The starting design was a helical minibinder of 73 residues, modelled against the surface loops of its target, a low molecular weight phosphatase family protein from Mycobacteriaceae.

Target sequence: MPDAATVTGCLRPRTLCAIGGQRVRAGRPDRVRLAGVAGRAAVVRYCLRGSAPPPVTLDDALRKVVDVHLLFVCTGNVCRSPTAERLVRAYAARLGIPDVEASSAGTQALTAQPISPGAAPVLRRLGGDPSGFAARQLTAKVAMSADLVLTMTEEHRDAVLRLAPRQLGKTFLLSEAAKLATDHGVCQVADLASVRFMLTAQDRPDIRDPFGREADVYAAVGEQIAQLLPPILELCRRTGC

Starting binder sequence: SNAETLAPTRNLLQNPRYKEYLASMSKEDAIERVEKQIDKLEDVIDTTSSKREAREAERLIDQLDEILEELEQ

A model of the two together, with the target as the first chain:
Amino acid sequence: MPDAATVTGCLRPRTLCAIGGQRVRAGRPDRVRLAGVAGRAAVVRYCLRGSAPPPVTLDDALRKVVDVHLLFVCTGNVCRSPTAERLVRAYAARLGIPDVEASSAGTQALTAQPISPGAAPVLRRLGGDPSGFAARQLTAKVAMSADLVLTMTEEHRDAVLRLAPRQLGKTFLLSEAAKLATDHGVCQVADLASVRFMLTAQDRPDIRDPFGREADVYAAVGEQIAQLLPPILELCRRTGC
Amino acid sequence: SNAETLAPTRNLLQNPRYKEYLASMSKEDAIERVEKQIDKLEDVIDTTSSKREAREAERLIDQLDEILEELEQ
Repeated sequence: MPDAATVTGCLRPRTLCAIGGQRVRAGRPDRVRLAGVAGRAAVVRYCLRGSAPPPVTLDDALRKVVDVHLLFVCTGNVCRSPTAERLVRAYAARLGIPDVEASSAGTQALTAQPISPGAAPVLRRLGGDPSGFAARQLTAKVAMSADLVLTMTEEHRDAVLRLAPRQLGKTFLLSEAAKLATDHGVCQVADLASVRFMLTAQDRPDIRDPFGREADVYAAVGEQIAQLLPPILELCRRTGC
Repeated sequence: SNAETLAPTRNLLQNPRYKEYLASMSKEDAIERVEKQIDKLEDVIDTTSSKREAREAERLIDQLDEILEELEQ
């Protein structure tokens, strides 16, 4: 569980929304800001599908369509990216961040397969739930649907950009995004691209592929992913206000 | 839908990691997983009006049967 100290990363030039206990009151929005990404089409799709509990008001439906959507990308979509997806779900609930959605895809997915038996126990120990997962292939449409694309390696980033080159501004290595969110005063997900230049290669290591490796490699990779998520989730909370 | 079964199964069988993925679980679990995939393809055969879809489902079942035989050795 990340501690409260990681919450203080959102700083504005005028020195914060709140000064006394050094708590940044990101605020839980009573209303969702309208986002062009989630506008007319998302509202129509929500109303027609009935896939979530019926909205009580239009404001409820609009709030849902402006969620920050994180897409995690690895090769097979059975080890690394499902771990990240399911940990976001668990940690967002625990941290009270209801406006974050997570999904994952593979550059060469083991389509329809559950999370690997090597990864599933590690995910459970870290607090995530592997049940009900089905691997899926990364496509341009999948990449375009996310607000932030988070890749495990530079090779995965290159694969995303080969499919969907216009997504460069929202595609980062997971380690890269975590470092920027932690160390560079980023207040909004949309601002990550503007500070990307501040990192060196040492700041954004690849997350290695545990597939076919021993249990301790799966454990180390899962722990690495788990440690990188909290700063990104806090950034998502700040963005939702 | 039958397209939501045929294309993903074809892609799965072309994935060079699929057999290693099955080997990462118990023999019993791997057999069950392959059998469930076969069941989905049999449902395609039973419900489709397309001869092309039925033939593809049969080809995919043949490939999965070969894997199943290897697992059951």

The binder's second helix supplied much of the interface. Its Tyr21 lay among target residues Val78, Leu110, Gln113, Ser116 and Phe211, and its Arg17 formed a salt bridge with target Asp209. From the preceding loop, binder Asn15 hydrogen-bonded to the target backbone, while the first and third helices reached target Leu110, Thr111, Gln113 and Pro114. Throughout, residues numbered above 73 belong to the target and all others to the binder. Every structure and binding outcome described here was predicted, and none was measured. Each mutant was built from, and compared with, the best design so far, termed the reference.

The first mutant, p.Tyr21Arg + p.Ser24Ala, replaced the central tyrosine and a serine that grazed target Pro117. It was a far poorer predicted binder and could not be placed reliably. A flexible, charged arginine may have been ill suited to the partly hydrophobic site that had held the ring.

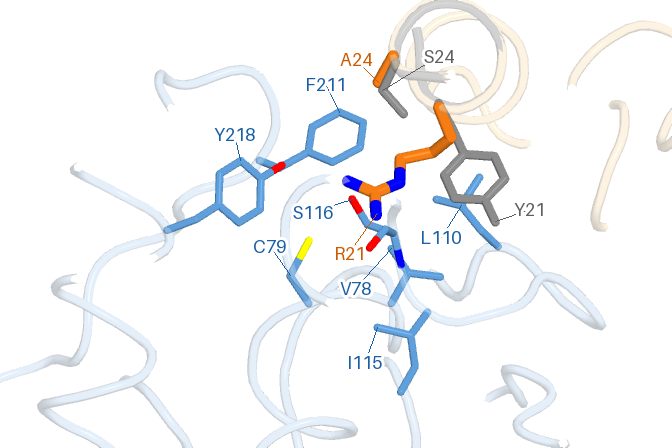
Substitutions p.Tyr21Arg + p.Ser24Ala overlaid on the reference pose, with old side chains gray, new ones orange and target residues, including Val78, Leu110 and Phe211, blue. Dashes in these pictures mark polar contacts in a single prediction; the description keeps to bonds found in a majority of the models.

In p.Tyr21His + p.Arg33Gln, the same tyrosine, which also hydrogen-bonded to the backbone of target Pro114, changed along with an arginine resting on that proline. This mutant was a better predicted binder and became the reference. His21 preserved the tyrosine's contacts and hydrogen bond, Gln33 still met Pro114, and binder Pro8, Arg17 and Tyr18 gained packing against target Thr111, Leu110 and Gln113, respectively. The smaller ring perhaps let the binder settle closer, although neither substitution was tested alone.

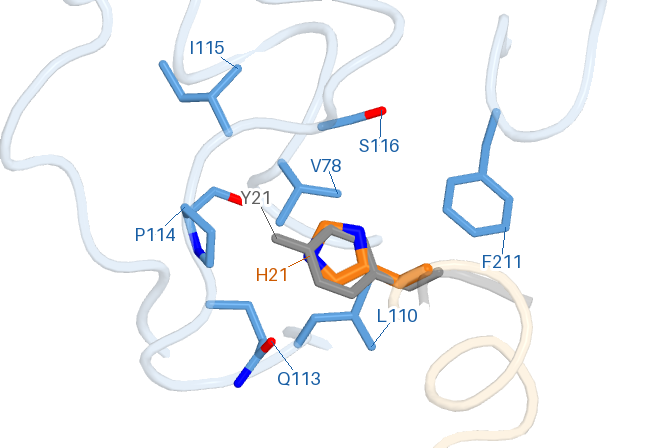
Substitution p.Tyr21His among target Val78, Leu110, Gln113, Pro114, Ser116 and Phe211.

The pair p.Glu20Tyr + p.His21Val altered the new histidine and a glutamate lying against target Phe211. It was predicted to be very harmful. Tyr20 still touched Phe211, but Val21 reached only Leu110 and Phe211, and binder Asn15 and Met25 also lost contacts. Valine, short and without a polar side chain, probably could not stand in for a hydrogen-bonding ring.

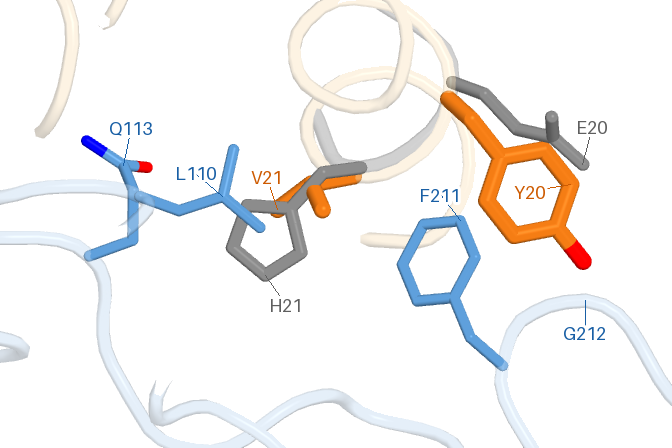
Substitutions p.Glu20Tyr + p.His21Val near target Leu110 and Phe211, with the reference overlaid on the mutant's pose.

On the first helix, p.Pro8Arg + p.Leu12Ile replaced residues touching target Thr111 and Leu110, respectively. A much poorer predicted binder resulted. Both contacts survived and Ile12 also reached Thr111, but the binder shifted, possibly because a β-branched side chain fitted differently there.

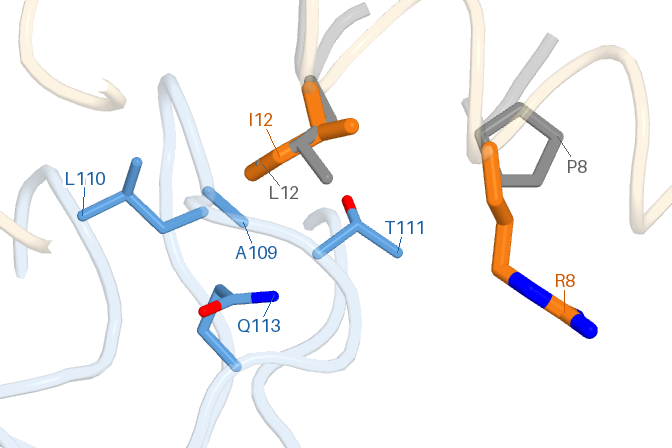
Substitutions p.Pro8Arg + p.Leu12Ile beside target Leu110 and Thr111.

Mutant p.Asn15Ala + p.Gln33Val changed the asparagine bonded to the backbone of target Gln108 and Ala109, and the glutamine on Pro114. The combination was predicted to be severely harmful, leaving no dependable binding mode. Alanine's inability to make side-chain hydrogen bonds was a plausible cause.

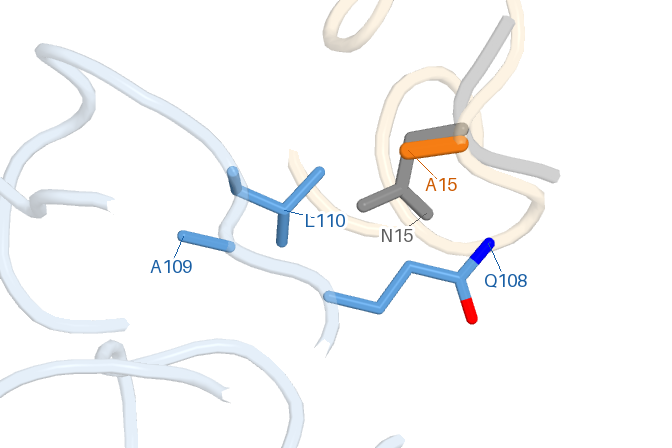
Substitution p.Asn15Ala on the reference pose, beside target Gln108, Ala109 and Leu110.

Next, p.Arg17Glu + p.Ser24Pro replaced the arginine that paired with target Asp209 and touched Leu110 and Phe211, along with the serine on Pro117. This was a far poorer predicted binder, with no settled position. Glutamate would be expected to repel Asp209, and proline may also have distorted the second helix.

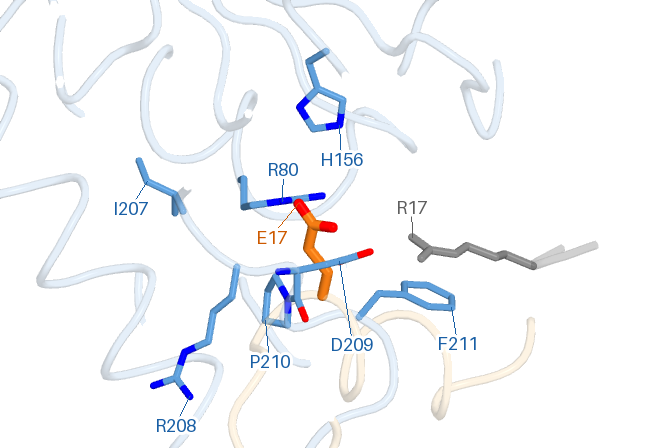
Substitution p.Arg17Glu on the reference pose, near target Asp209 and Phe211.

With p.Pro16Tyr + p.Glu20Asp, a loop proline lacking any steady target contact changed together with the glutamate on target Phe211. The pair was predicted to be very harmful, and the binder's placement became uncertain. The contacts did not explain this, though the proline may have shaped the loop between binder Asn15 and Arg17.

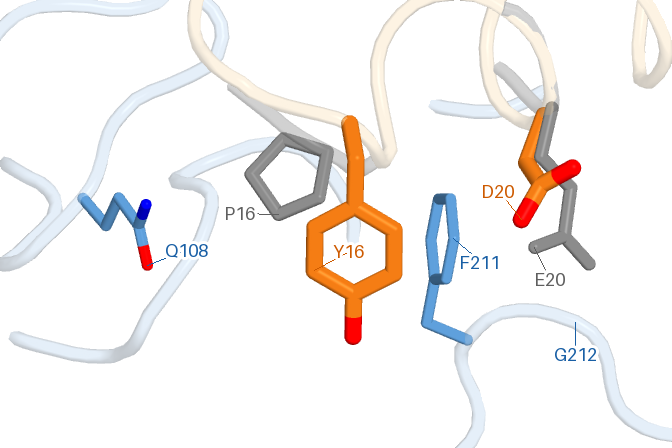
Substitutions p.Pro16Tyr + p.Glu20Asp on the reference pose, with target Gln108, Phe211 and Gly212.

Mutant p.Arg17Glu + p.Glu20Leu again changed the partner of target Asp209, this time with the glutamate on Phe211. It was a poorer predicted binder. Both new residues touched Phe211, but Glu17 sat near the like-charged Asp209, and binder Ser24 lost its contact with Pro117. Exchanging attraction for repulsion was the likely cost.

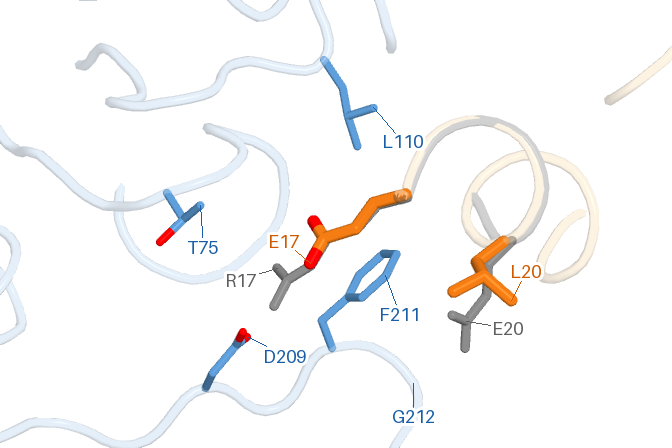
Substitutions p.Arg17Glu + p.Glu20Leu facing target Asp209 and Phe211.

In p.Tyr18Glu + p.Leu22His, the outgoing tyrosine had lain against target Leu110 and Gln113, whereas the leucine only brushed Gln113. These substitutions were predicted to be highly harmful, and no reliable complex emerged. A carboxylate would probably cover hydrophobic Leu110 less well than an aromatic ring.

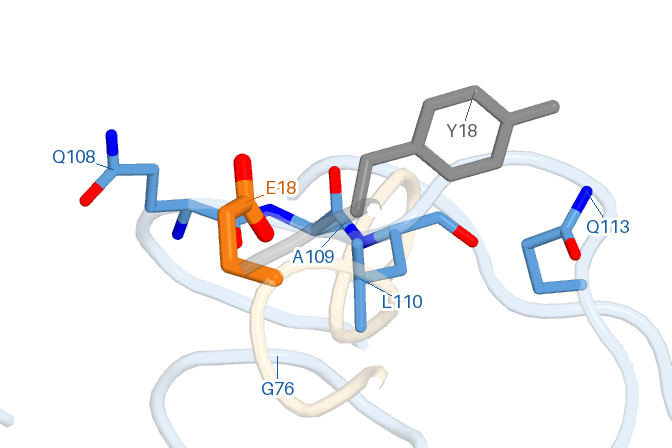
Substitution p.Tyr18Glu on the reference pose, near target Leu110 and Gln113.

The residues touching target Phe211 and Pro117 from the second helix were varied in p.Glu20Gly + p.Ser24Asp. This pair was predicted to be harmless but brought no clear gain, so the reference stood. Gly20 scarcely reached Phe211 and Asp24 remained on Pro117, suggesting that side-chain packing at position 20 was dispensable.

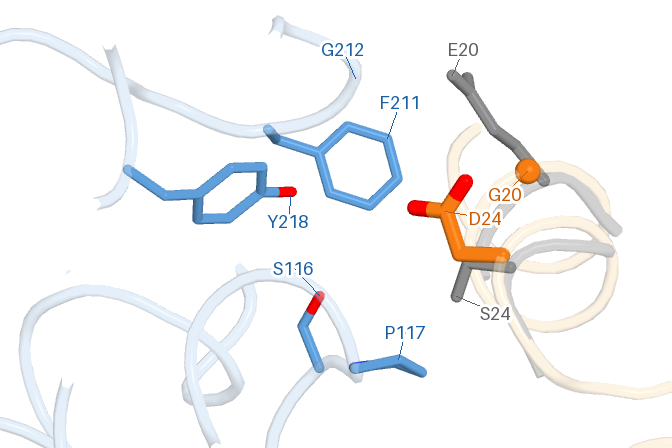
Substitutions p.Glu20Gly + p.Ser24Asp near target Pro117 and Phe211.

Mutant p.Pro8Glu + p.Leu71Ile replaced the proline on target Thr111 and a fourth-helix leucine with no consistent target contact. Predicted to be helpful, the pair was carried into the new reference. Glu8 still touched Thr111 and Ile71 stayed out of the interface, so the contacts left the gain unexplained. Removing a helical proline might have steadied the first helix, but that effect was not isolated.

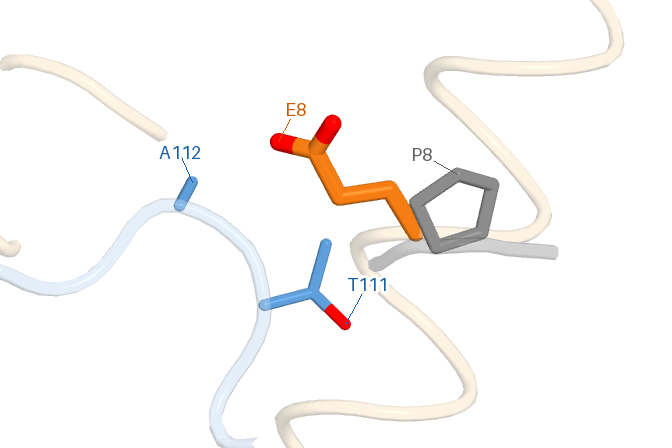
Substitution p.Pro8Glu beside target Thr111 and Ala112.

The pair p.Arg17Ala + p.Gln33Tyr changed the arginine bridging to target Asp209 and the glutamine on Pro114. It gave a far poorer predicted binder whose position was unresolved. Alanine presumably supplied neither the charge nor the reach of arginine, and the bulky tyrosine may have added to the loss.

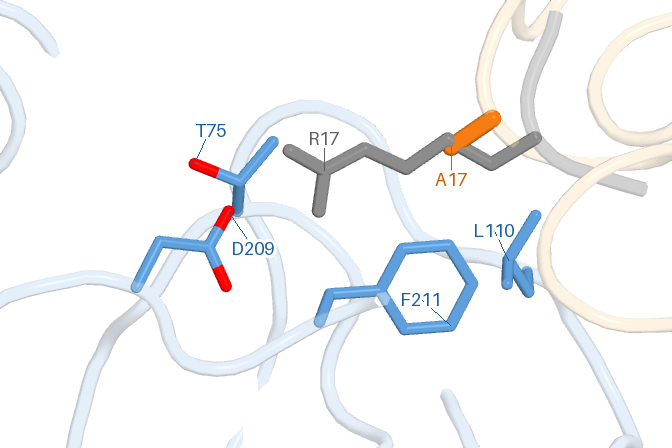
Substitution p.Arg17Ala with target Thr75, Leu110, Asp209 and Phe211.

In p.Glu8Asp + p.Asn15Glu, the residue on target Thr111 changed alongside the asparagine bonded to Gln108 and Ala109. This was predicted to be harmful. Asp8 still met Thr111 and Glu15 touched Leu110, but the backbone hydrogen bonds disappeared, as did packing of binder Leu12 on Gln113 and Tyr18 on Leu110. Unlike an amide, a carboxylate cannot donate hydrogen bonds, which probably mattered here.

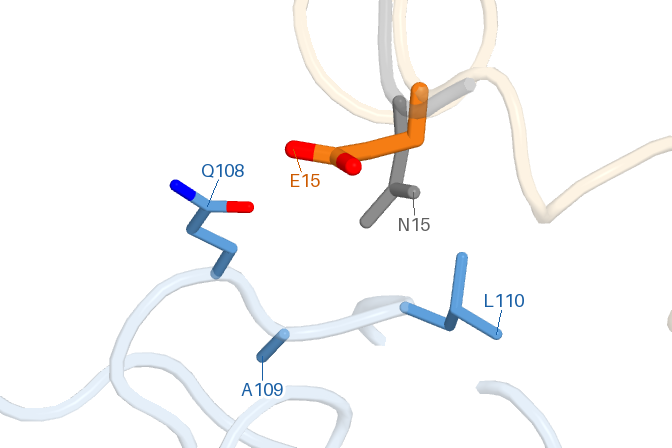
Substitution p.Asn15Glu beside target Gln108, Ala109 and Leu110.

That backbone-bonding asparagine and the glutamate on target Phe211 were replaced in p.Asn15Phe + p.Glu20Met. The mutant was a much poorer predicted binder and found no convincing orientation. Phenylalanine could not reproduce the amide's bonds and may have crowded the target loop.

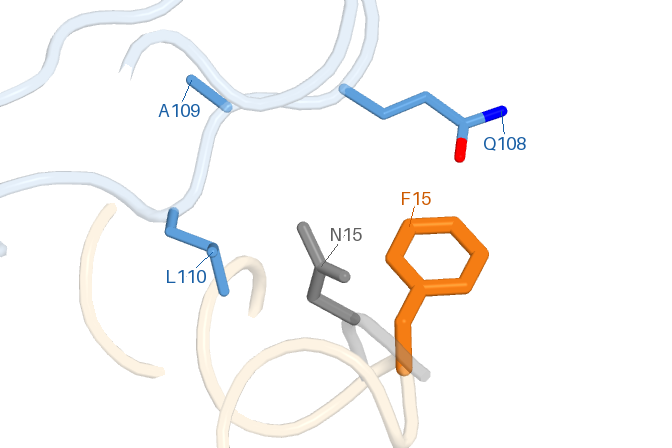
Substitution p.Asn15Phe on the reference pose, near target Gln108, Ala109 and Leu110.

Mutant p.Glu8Gln + p.Leu12Tyr altered the glutamate on target Thr111 and the leucine against Leu110 and Gln113. The changes were predicted to be strongly harmful, with no trustworthy placement. Together with the earlier isoleucine mutant, this hinted that leucine's shape mattered, although position 8 changed both times.

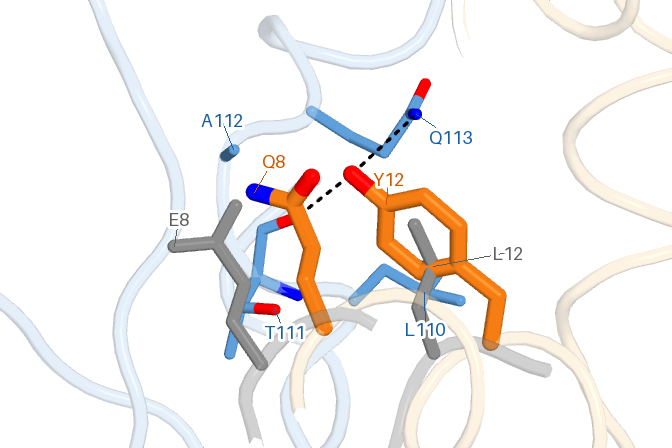
Substitutions p.Glu8Gln + p.Leu12Tyr near target Leu110, Thr111 and Gln113.

With p.Glu20Ser + p.Leu22Phe, the glutamate on target Phe211 and the leucine skimming Gln113 were replaced. The result was a poorer predicted binder. Ser20 touched Phe211, Phe22 leaned on Gln113, and new hydrogen bonds joined binder Glu8 and Leu12 to Thr111, and His21 to Gln113. However, binder Tyr18 lost Leu110 and Gln113, and His21 lost Val78. The lost packing apparently outweighed the added bonds.

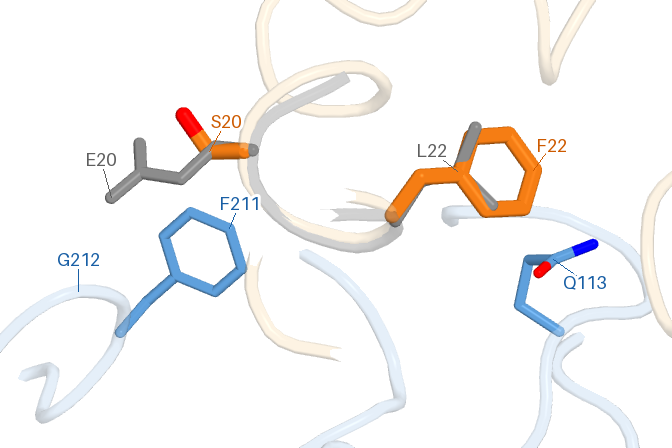
Substitutions p.Glu20Ser + p.Leu22Phe with target Gln113, Phe211 and Gly212.

In p.Glu20Ile + p.Ser24Tyr, the residues on target Phe211 and Pro117 changed again. The pair was predicted to be very harmful. Both contacts persisted, and Tyr24 also touched target Gly212 and hydrogen-bonded to its backbone, but the binder moved. Accommodating the large ring may have disturbed the fit elsewhere.

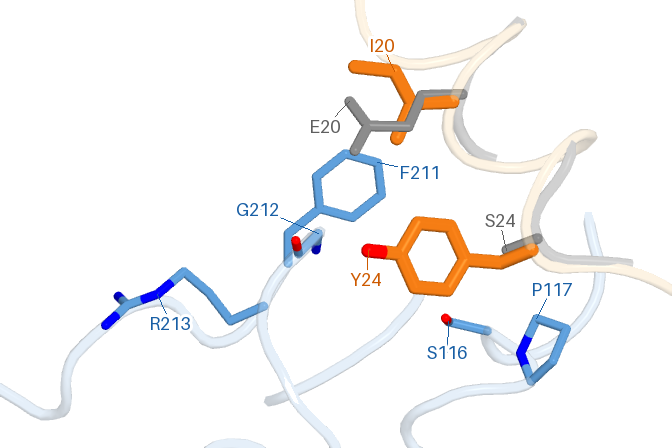
Substitutions p.Glu20Ile + p.Ser24Tyr near target Pro117, Phe211 and Gly212.

The best design overall, a better predicted binder than the start and with a confidently modelled interface, carried p.Pro8Glu + p.Tyr21His + p.Arg33Gln + p.Leu71Ile.

Final binder sequence: SNAETLAETRNLLQNPRYKEHLASMSKEDAIEQVEKQIDKLEDVIDTTSSKREAREAERLIDQLDEILEEIEQ

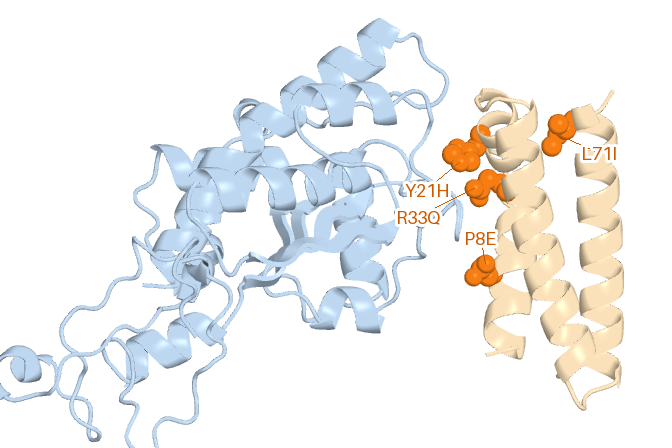
The final complex, with the target pale blue, the binder pale orange and side chains differing from the start as orange spheres.

Because substitutions always came in pairs, preferences at single positions remained inferences. The predictions favored a hydrogen-bonding ring at binder position 21, lying among target Val78, Leu110 and Phe211 and reaching the Pro114 backbone, with histidine faring best in combination with Gln33. They also favored a small amide at 15 for the backbone of Gln108 and Ala109, a long cationic side chain at 17 for Asp209, and leucine at 12 with an aromatic residue at 18 to cover Leu110. Glutamate suited position 8, at least alongside Ile71, while positions 20 and 24 tolerated the glycine and aspartate pairing. The predictions argued against acidic residues at 15, 17 or 18, loss of the ring at 21, bulky aromatics at 12, 15, 22 or 24, and possibly removal of Pro16. Added contacts brought no predicted benefit when they came with a shifted binder or the loss of central packing.